# Designing a minibinder for catechol 2,3-dioxygenase

The target is catechol 2,3-dioxygenase from Bradyrhizobium: MLDDAPLTIGIDRVGLAVRDVALSRDFFCECLGWRTVEENQGYPAAFVSDGGGIVTLWQVEGLANCVPFNHRNNVGLRHLALKVANLGALEALHTRAAAWPGTVIELAPRRSSKGTKMRFMVREPGGTRIEFTCMAPAQ

The starting binder has 68 residues: DEADKELRALFKKERKYIKKNGGDINKVTKEELLEVYSTALKRGKKYKDEIFFESAAKIASILIKRFG

This is the structural model for those sequences.
């Protein structure tokens, strides 16, 4: 009999369909400090990682017919949340992301409703919604 | 396509100005910000593409904060 442990042991990777792979790759790599880990010539896709997780970036196939990311109205991803080490790092990342071309701050840094986390949200240049979060300091 | 090529060029120019000014958007000159702003507006009108207007709005917000 199983000990009731989950049959999966974690997220292997997350695939994001983006408007422009180069813009999203540059956001993850140059703004967030991630690295490319695989890049196939001839595929409009990139693999990027921070050492803890993998995101695959896929070019939307028909930009003219592309449905924009909409976390409220499209069935699918509301956001991808990434851990940041602490509040100082979160604030530094927010400053960097806010200045990054093509990025829109969708939620300014604030404490979560339960008070345990600090977070902010962006729409990155390829059009997907990314949350950054860390443990909130004691009130 | 052609609009995306221009979008990549616009964002690359913006990144160049930020890097030139110590990596700090608040040190980018008013003239450099206005150039990026006007280019974004011109391209938004040309391609009827919301992303260019969104970029212009972001730069305008920075200009208002810094220069009134």
């Amino acid at each position: 009999m199983l000990d009731d442990a989950p049959l999966t042991i974690g997220i292997d990777r997350v695939g994001l369909a983006v408007r422009d792979v180069a813009l999203s790759r540059d956001f993850f790599c140059e703004c967030l400090g991630w690295r490319t880990v695989e890049e196939n010539q001839g595929y409009p896709a990139a693999f990027v990682s921070d050492g803890g997780g993998i995101v695959t970036l896929w070019q939307v196939e028909g930009l003219a017919n592309c449905v924009p990311f909409n976390h409220r109205n499209n069935v699918g991803l509301r956001h991808l949340a990434l851990k940041v080490a602490n509040l100082g790092a979160l604030e530094a990342l927010h400053t960097r992301a806010a200045a990054w071309p093509g990025t829109v701050i969708e939620l300014a840094p604030r404490r979560s409703s339960k008070g345990t986390k600090m977070r902010f949200m962006v729409r990155e240049p390829g059009g997907t919604r990314i949350e950054f979060t860390c443990m909130a300091p004691a009130q | 396509d052609e609009a995306d090529k221009e979008l990549r060029a616009l964002f690359k120019k913006e990144r160049k100005y930020i890097k030139k000014n110590g990596g700090d958007i608040n040190k980018v000159t008013k003239e450099e910000l206005l150039e990026v702003y006007s280019t974004a507006l011109k391209r938004g009108k040309k391609y009827k593409d919301e992303i260019f207007f969104e970029s212009a709005a972001k730069i305008a917000s920075i200009l208002i904060k810094r220069f009134g």

All structures and binding effects here are computed predictions, not measurements.

## The binder's helices and loops

The first mutant, D1S/R8K/R15F, is predicted to diminish binding. It changes the binder's N-terminus and two helix 1 arginines, but neither version docks convincingly, so contacts cannot explain the difference. The starting design remains the parent.

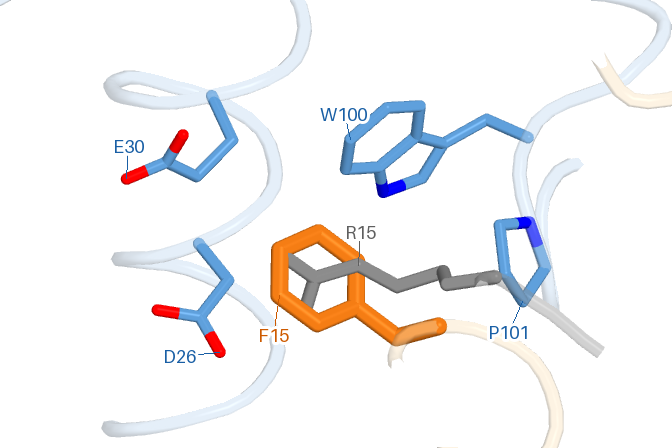
R15F near target Asp26, Glu30, Trp100 and Pro101, with the old side chain gray, the new one orange and target residues blue. Each close-up shows one of several predicted models, with close polar atoms joined by dashes; a bond that most other predictions lack is treated as absent in the text.

F11I/D49E/I51W/E54N is also less likely to bind, by the model. These swaps span helix 1, a loop and helix 3, again without a reliable placement to interpret.

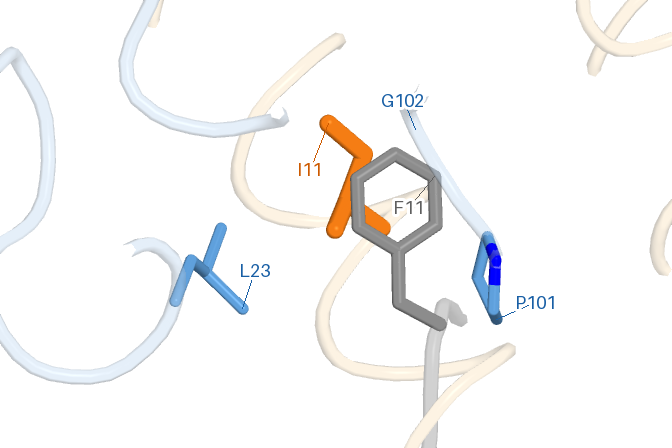
F11I beside target Leu23, Pro101 and Gly102.

D4P/L7A/E14P/E54L is expected to reduce affinity. Docking stays uncertain, though two prolines could plausibly disrupt helix 1.

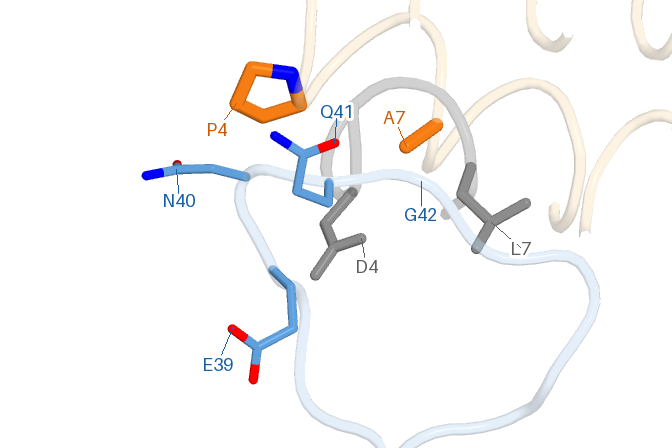
D4P and L7A near target Glu39, Asn40, Gln41 and Gly42, with the parent overlaid on the mutant's pose.

D4N/I25L/T29S is predicted to boost binding greatly, and becomes the parent. A credible complex now appears. In helix 1, the binder's Asn4 hydrogen-bonds to the side chain and backbone of target Arg19 and rests against target Asp20, where the old aspartate may have been repelled. In the binder's loop, Leu25 meets target Ala99, while Ser29 makes no lasting contact. No swap can take sole credit.

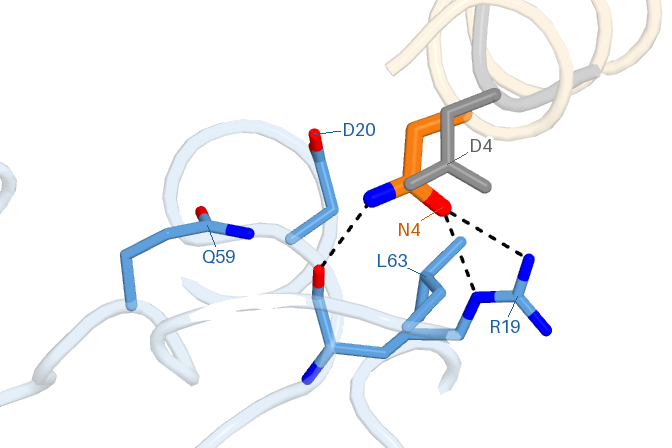
D4N among target Arg19, Asp20, Gln59 and Leu63.

## Helix 1 along target Leu23 and Pro101

L7M/E14Q/R15H is expected to lower affinity. The binder's Met7 still lies against target Arg19 and Leu23, and its Gln14 against Pro101. His15, however, keeps only target Trp100, giving up the arginine's salt bridge to Asp26 and its contact with Pro101. That loss may outweigh new helix 3 contacts with target Thr103 and Val104.

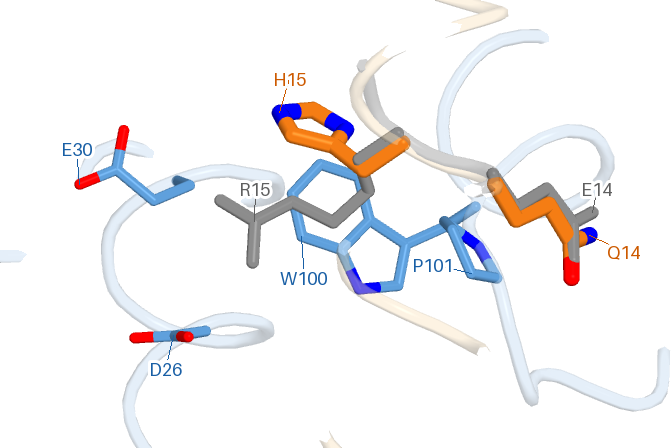
R15H and E14Q near target Asp26, Glu30, Trp100 and Pro101.

By the model, R8A/R15D/E54A is far less likely to bind. It has no dependable pose. The parent's Arg8, Arg15 and Glu54 pair with target Asp20, Asp26 and Arg123, respectively. These swaps remove those salt bridges and put an acid where it would face an acidic patch.

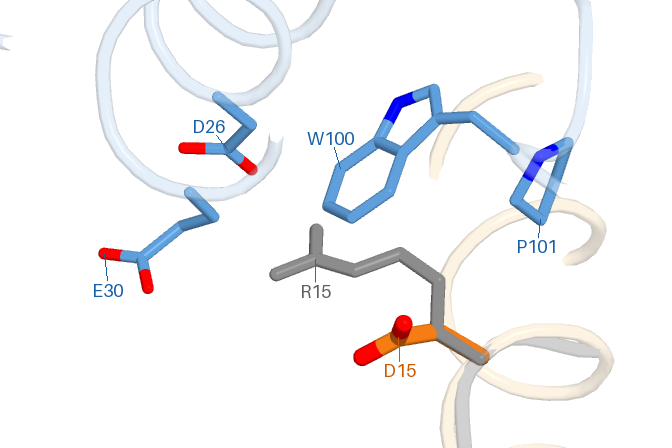
R15D overlaid on the parent's pose, by target Asp26, Glu30, Trp100 and Pro101.

E14M/Y37F/I51A/I62V is predicted to enhance affinity, and all four swaps carry forward. The binder's Met14 touches target Pro101 as the glutamate did, but its nonpolar chain may suit the ring better. Ala51 in helix 3 mostly withdraws from target Arg19, and binder positions 37 and 62 stay off the interface. The binder's Lys58 also gains a hydrogen bond to target Thr103, though an earlier, unsuccessful mutant gained that too.

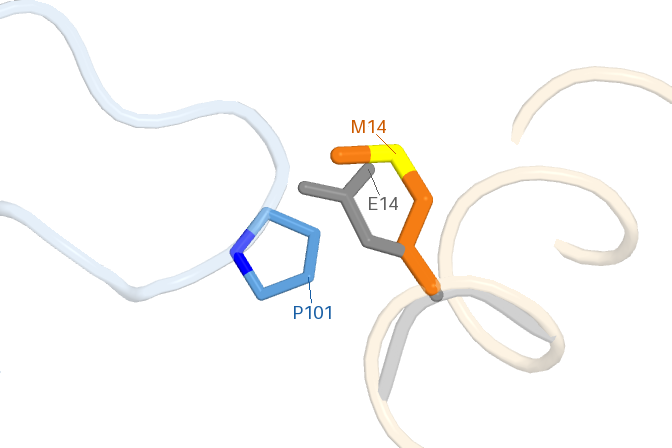
E14M beside target Pro101.

## Helix 1 near target Arg19

A large drop in affinity is expected for N4W/F11V/E54Q. The binder's Trp4 leans on target Arg19 and Leu63 without the asparagine's hydrogen bonds. Val11 keeps the phenylalanine's neighbours, and Gln54 trades target Arg123 for Val104 and Ile105. The binder shifts, pulling its Asp1 and Leu7 off the target. New contacts from its Arg15 to target Glu30 and its Lys58 to Ala99 apparently cannot compensate.

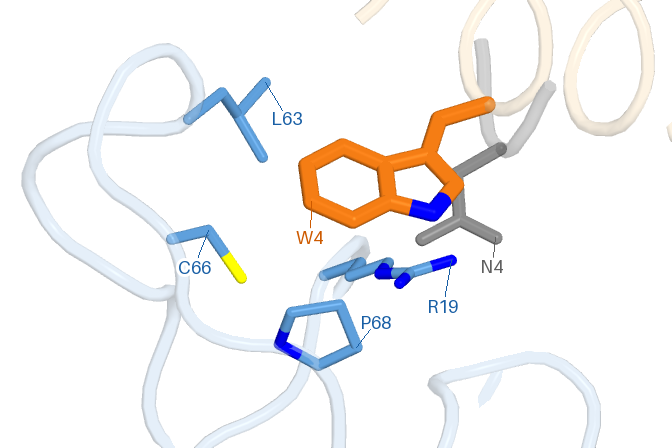
N4W near target Arg19, Leu63, Cys66 and Pro68, with the parent overlaid on the mutant's pose.

A3Y/N4I/F11W is predicted to diminish binding sharply. The binder's Tyr3 settles against target Leu63, and Trp11 extends to target Pro125. But Ile4 has no polar side chain to bond with target Arg19, and the binder's Asp1 and Leu7 again lose their contacts. Extra bulk seems a poor substitute for a well-seated helix.

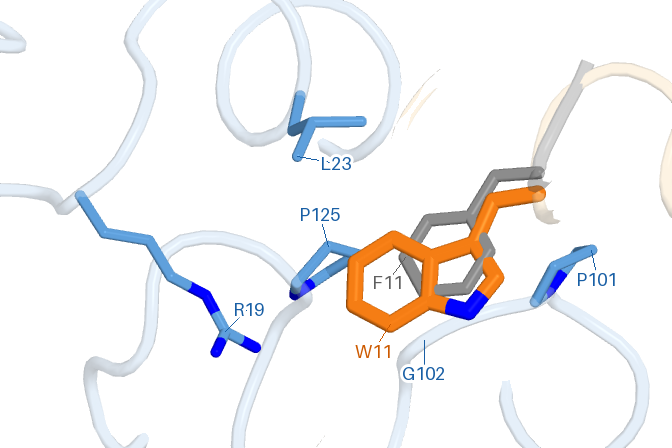
F11W among target Arg19, Leu23, Pro101, Gly102 and Pro125.

N4E/L7Q/E54K leaves the binder much less likely to bind, by the model. Its placement becomes uncertain. In the parent's arrangement, binder Glu4 would bring negative charge toward target Asp20, Gln7 would put a polar group against target Leu23, and Lys54 could be repelled by target Arg123.

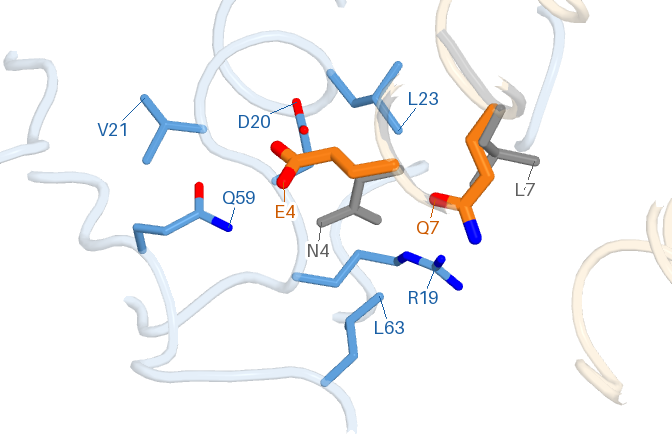
N4E and L7Q overlaid on the parent's pose, near target Arg19, Asp20, Val21, Leu23, Gln59 and Leu63.

## Around target Ala99 and Trp100

R15K/G23A/E54R is expected to reduce affinity. The binder's Lys15 preserves the old contacts and adds a salt bridge to target Glu30, while Ala23 in the binder's loop only grazes target Ala99, as glycine did. Arg54 is the likelier culprit: it reaches target Val104 but turns an attraction to target Arg123 into a like-charge encounter.

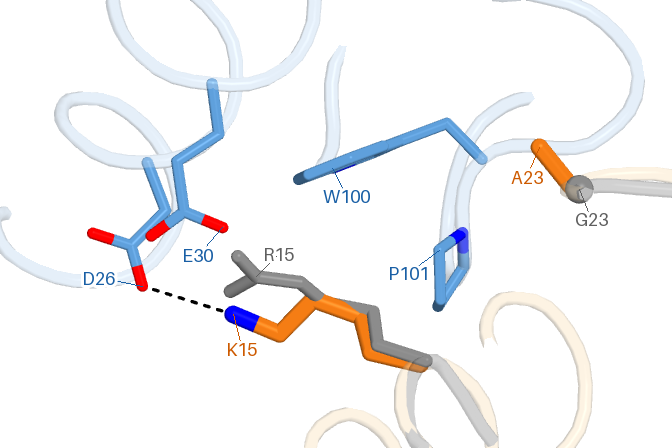
R15K and G23A, shown with target Asp26, Glu30, Trp100 and Pro101.

For R15A/L25H/A51L, the model predicts much weaker binding. No trustworthy complex emerges. The parent's Leu25 and Ala51 only brush target Ala99 and Arg19, so the clearest loss is its Arg15. Alanine can neither pair with target Asp26 nor stretch across Trp100 and Pro101.

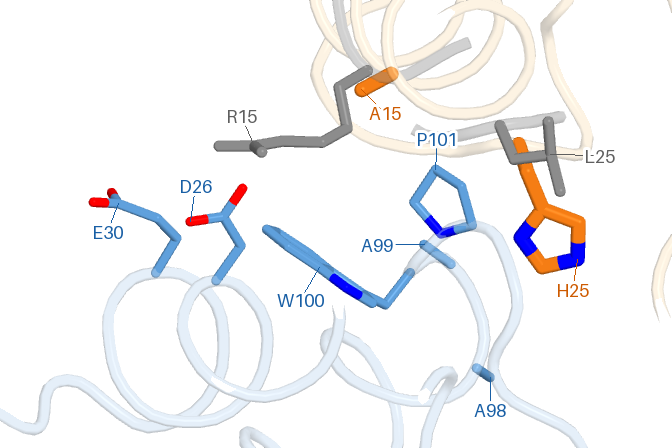
R15A and L25H near target Asp26, Glu30, Ala98, Ala99, Trp100 and Pro101.

N4H/I18M/K58F is expected to cut affinity steeply. It too lacks a settled pose. The parent's Lys58, in helix 3, hydrogen-bonds to the backbone of target Ala98, Trp100 and Thr103 and to the Thr103 side chain, which a phenyl ring cannot do. The other swaps alter the binder's contacts with target Arg19 and Pro101, so the blame may be shared.

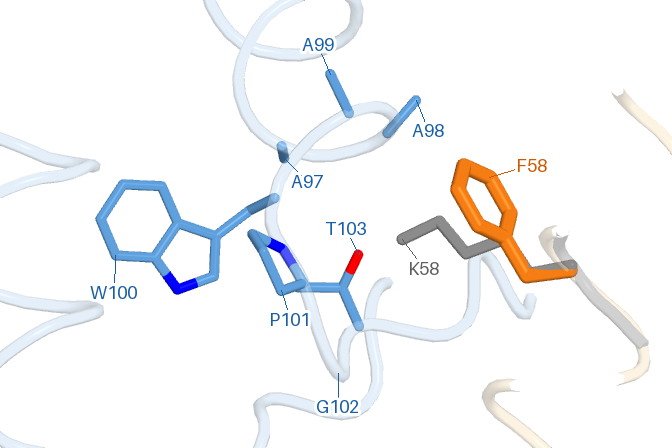
K58F overlaid on the parent's pose, beside target Ala97 through Thr103.

D1N/R8E/E54Q/K58R is far less likely to bind, by the model. The binder's Glu8 now confronts target Asp20 with like charge where arginine made a salt bridge. Arg58 keeps the backbone bonds to target Ala98 and Trp100 but loses Thr103, perhaps because its broad tip fits less well than lysine's compact amine. Gln54 drops target Arg123, and Asn1 loosens from target Leu63.

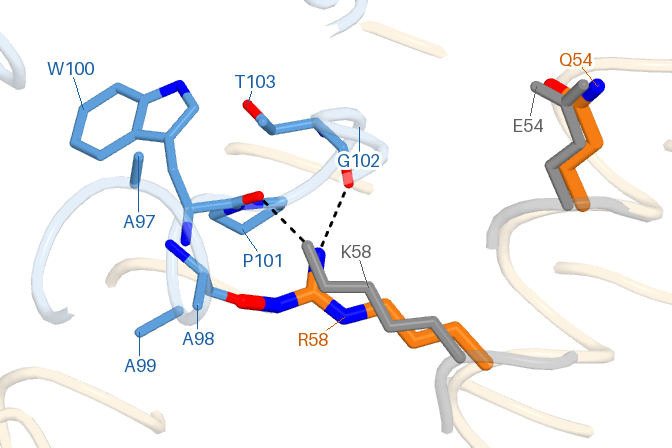
K58R and E54Q, shown with target Ala97 through Thr103.

## The hydrophobic centre and its edges

L7F/F11S/D49H is predicted to weaken binding severely. The model cannot place it with assurance. The parent's Phe11 covers target Leu23, Pro101 and Gly102, a surface that small, polar serine would probably leave exposed. The binder's Phe7 may crowd the space by target Arg19 and Leu23, and its loop gives up the Asp49 salt bridge to Arg19.

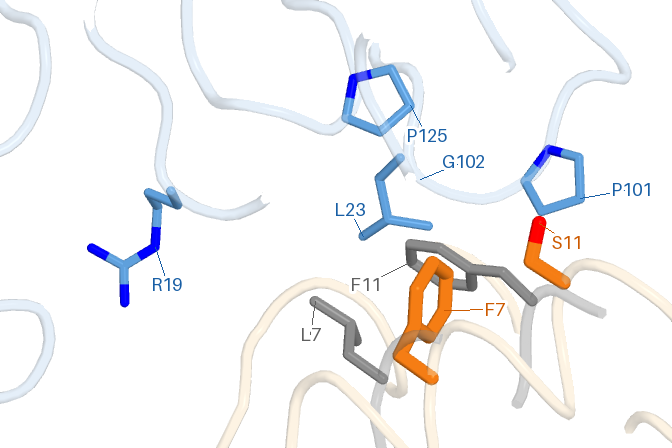
L7F and F11S near target Arg19, Leu23, Pro101, Gly102 and Pro125.

L25W/E50Q/E54D is expected to enhance affinity, and becomes the parent. Where leucine only skimmed target Ala99, the binder's Trp25 lies against it and hydrogen-bonds to its backbone, a plausible source of the gain. Gln50, like the glutamate before it, has no stable partner. The shorter Asp54 touches target Val104 instead of pairing with Arg123, so that salt bridge appears dispensable.

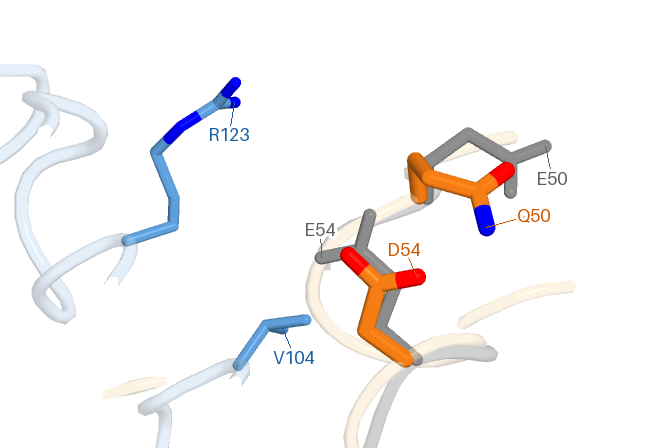
E54D and E50Q, shown with target Val104 and Arg123.

With L7A/F11V/R15N, predicted affinity falls sharply. No convincing pose remains. All three swaps shorten side chains on the binder's helix 1, probably thinning its cover of target Leu23 and Pro101, and Asn15 has no charge to offer target Asp26.

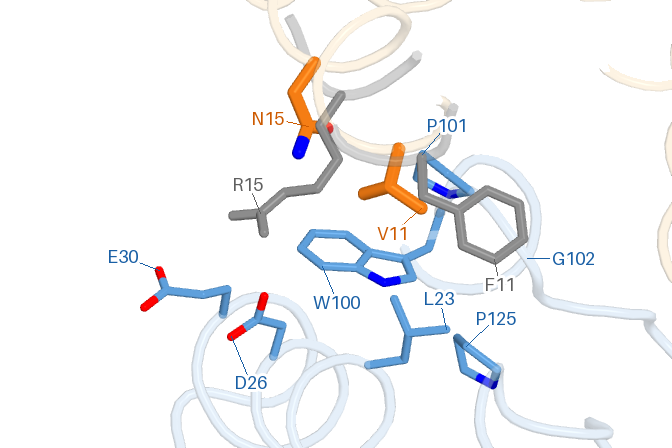
F11V and R15N overlaid on the parent's pose, near target Leu23, Asp26, Glu30, Trp100, Pro101, Gly102 and Pro125.

## What this target wants from a binder

The best design carries D4N/I25L/T29S, then E14M/Y37F/I51A/I62V, then L25W/E50Q/E54D. It has a confidently modelled interface and is predicted to bind far better than the start.

Its sequence is: DEANKELRALFKKMRKYIKKNGGDWNKVSKEELLEVFSTALKRGKKYKDQAFFDSAAKIASVLIKRFG

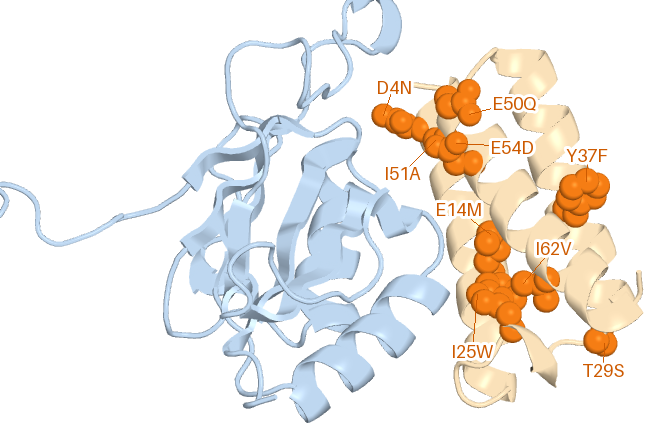
The final complex, with the target pale blue, the binder pale orange and side chains that differ from the start as orange spheres.

Because the swaps came in groups, each position's preference is an inference. The predictions favor a hydrophobic stripe along the binder's helix 1: Leu7 and Phe11 over target Leu23, Phe11 and Met14 against Pro101, and Ile18 by Ala99.

Around that stripe, they favor matched charges, with binder Arg8 facing target Asp20, Arg15 facing Asp26, and Asp49 facing Arg19. They also favor side chains that hydrogen-bond to the target's backbone: Asn4 at Arg19, Trp25 at Ala99, and Lys58 at Ala98, Trp100 and Thr103. Binder position 54 does well with an acid, even without a salt bridge.

The changes to avoid, by the model, are acids at binder positions 4, 8 or 15, a positive charge at 54, and bulky or hydrophobic replacements for Asn4. Mutants that shrink Leu7, Phe11 or Arg15, or replace Lys58, also fare worse.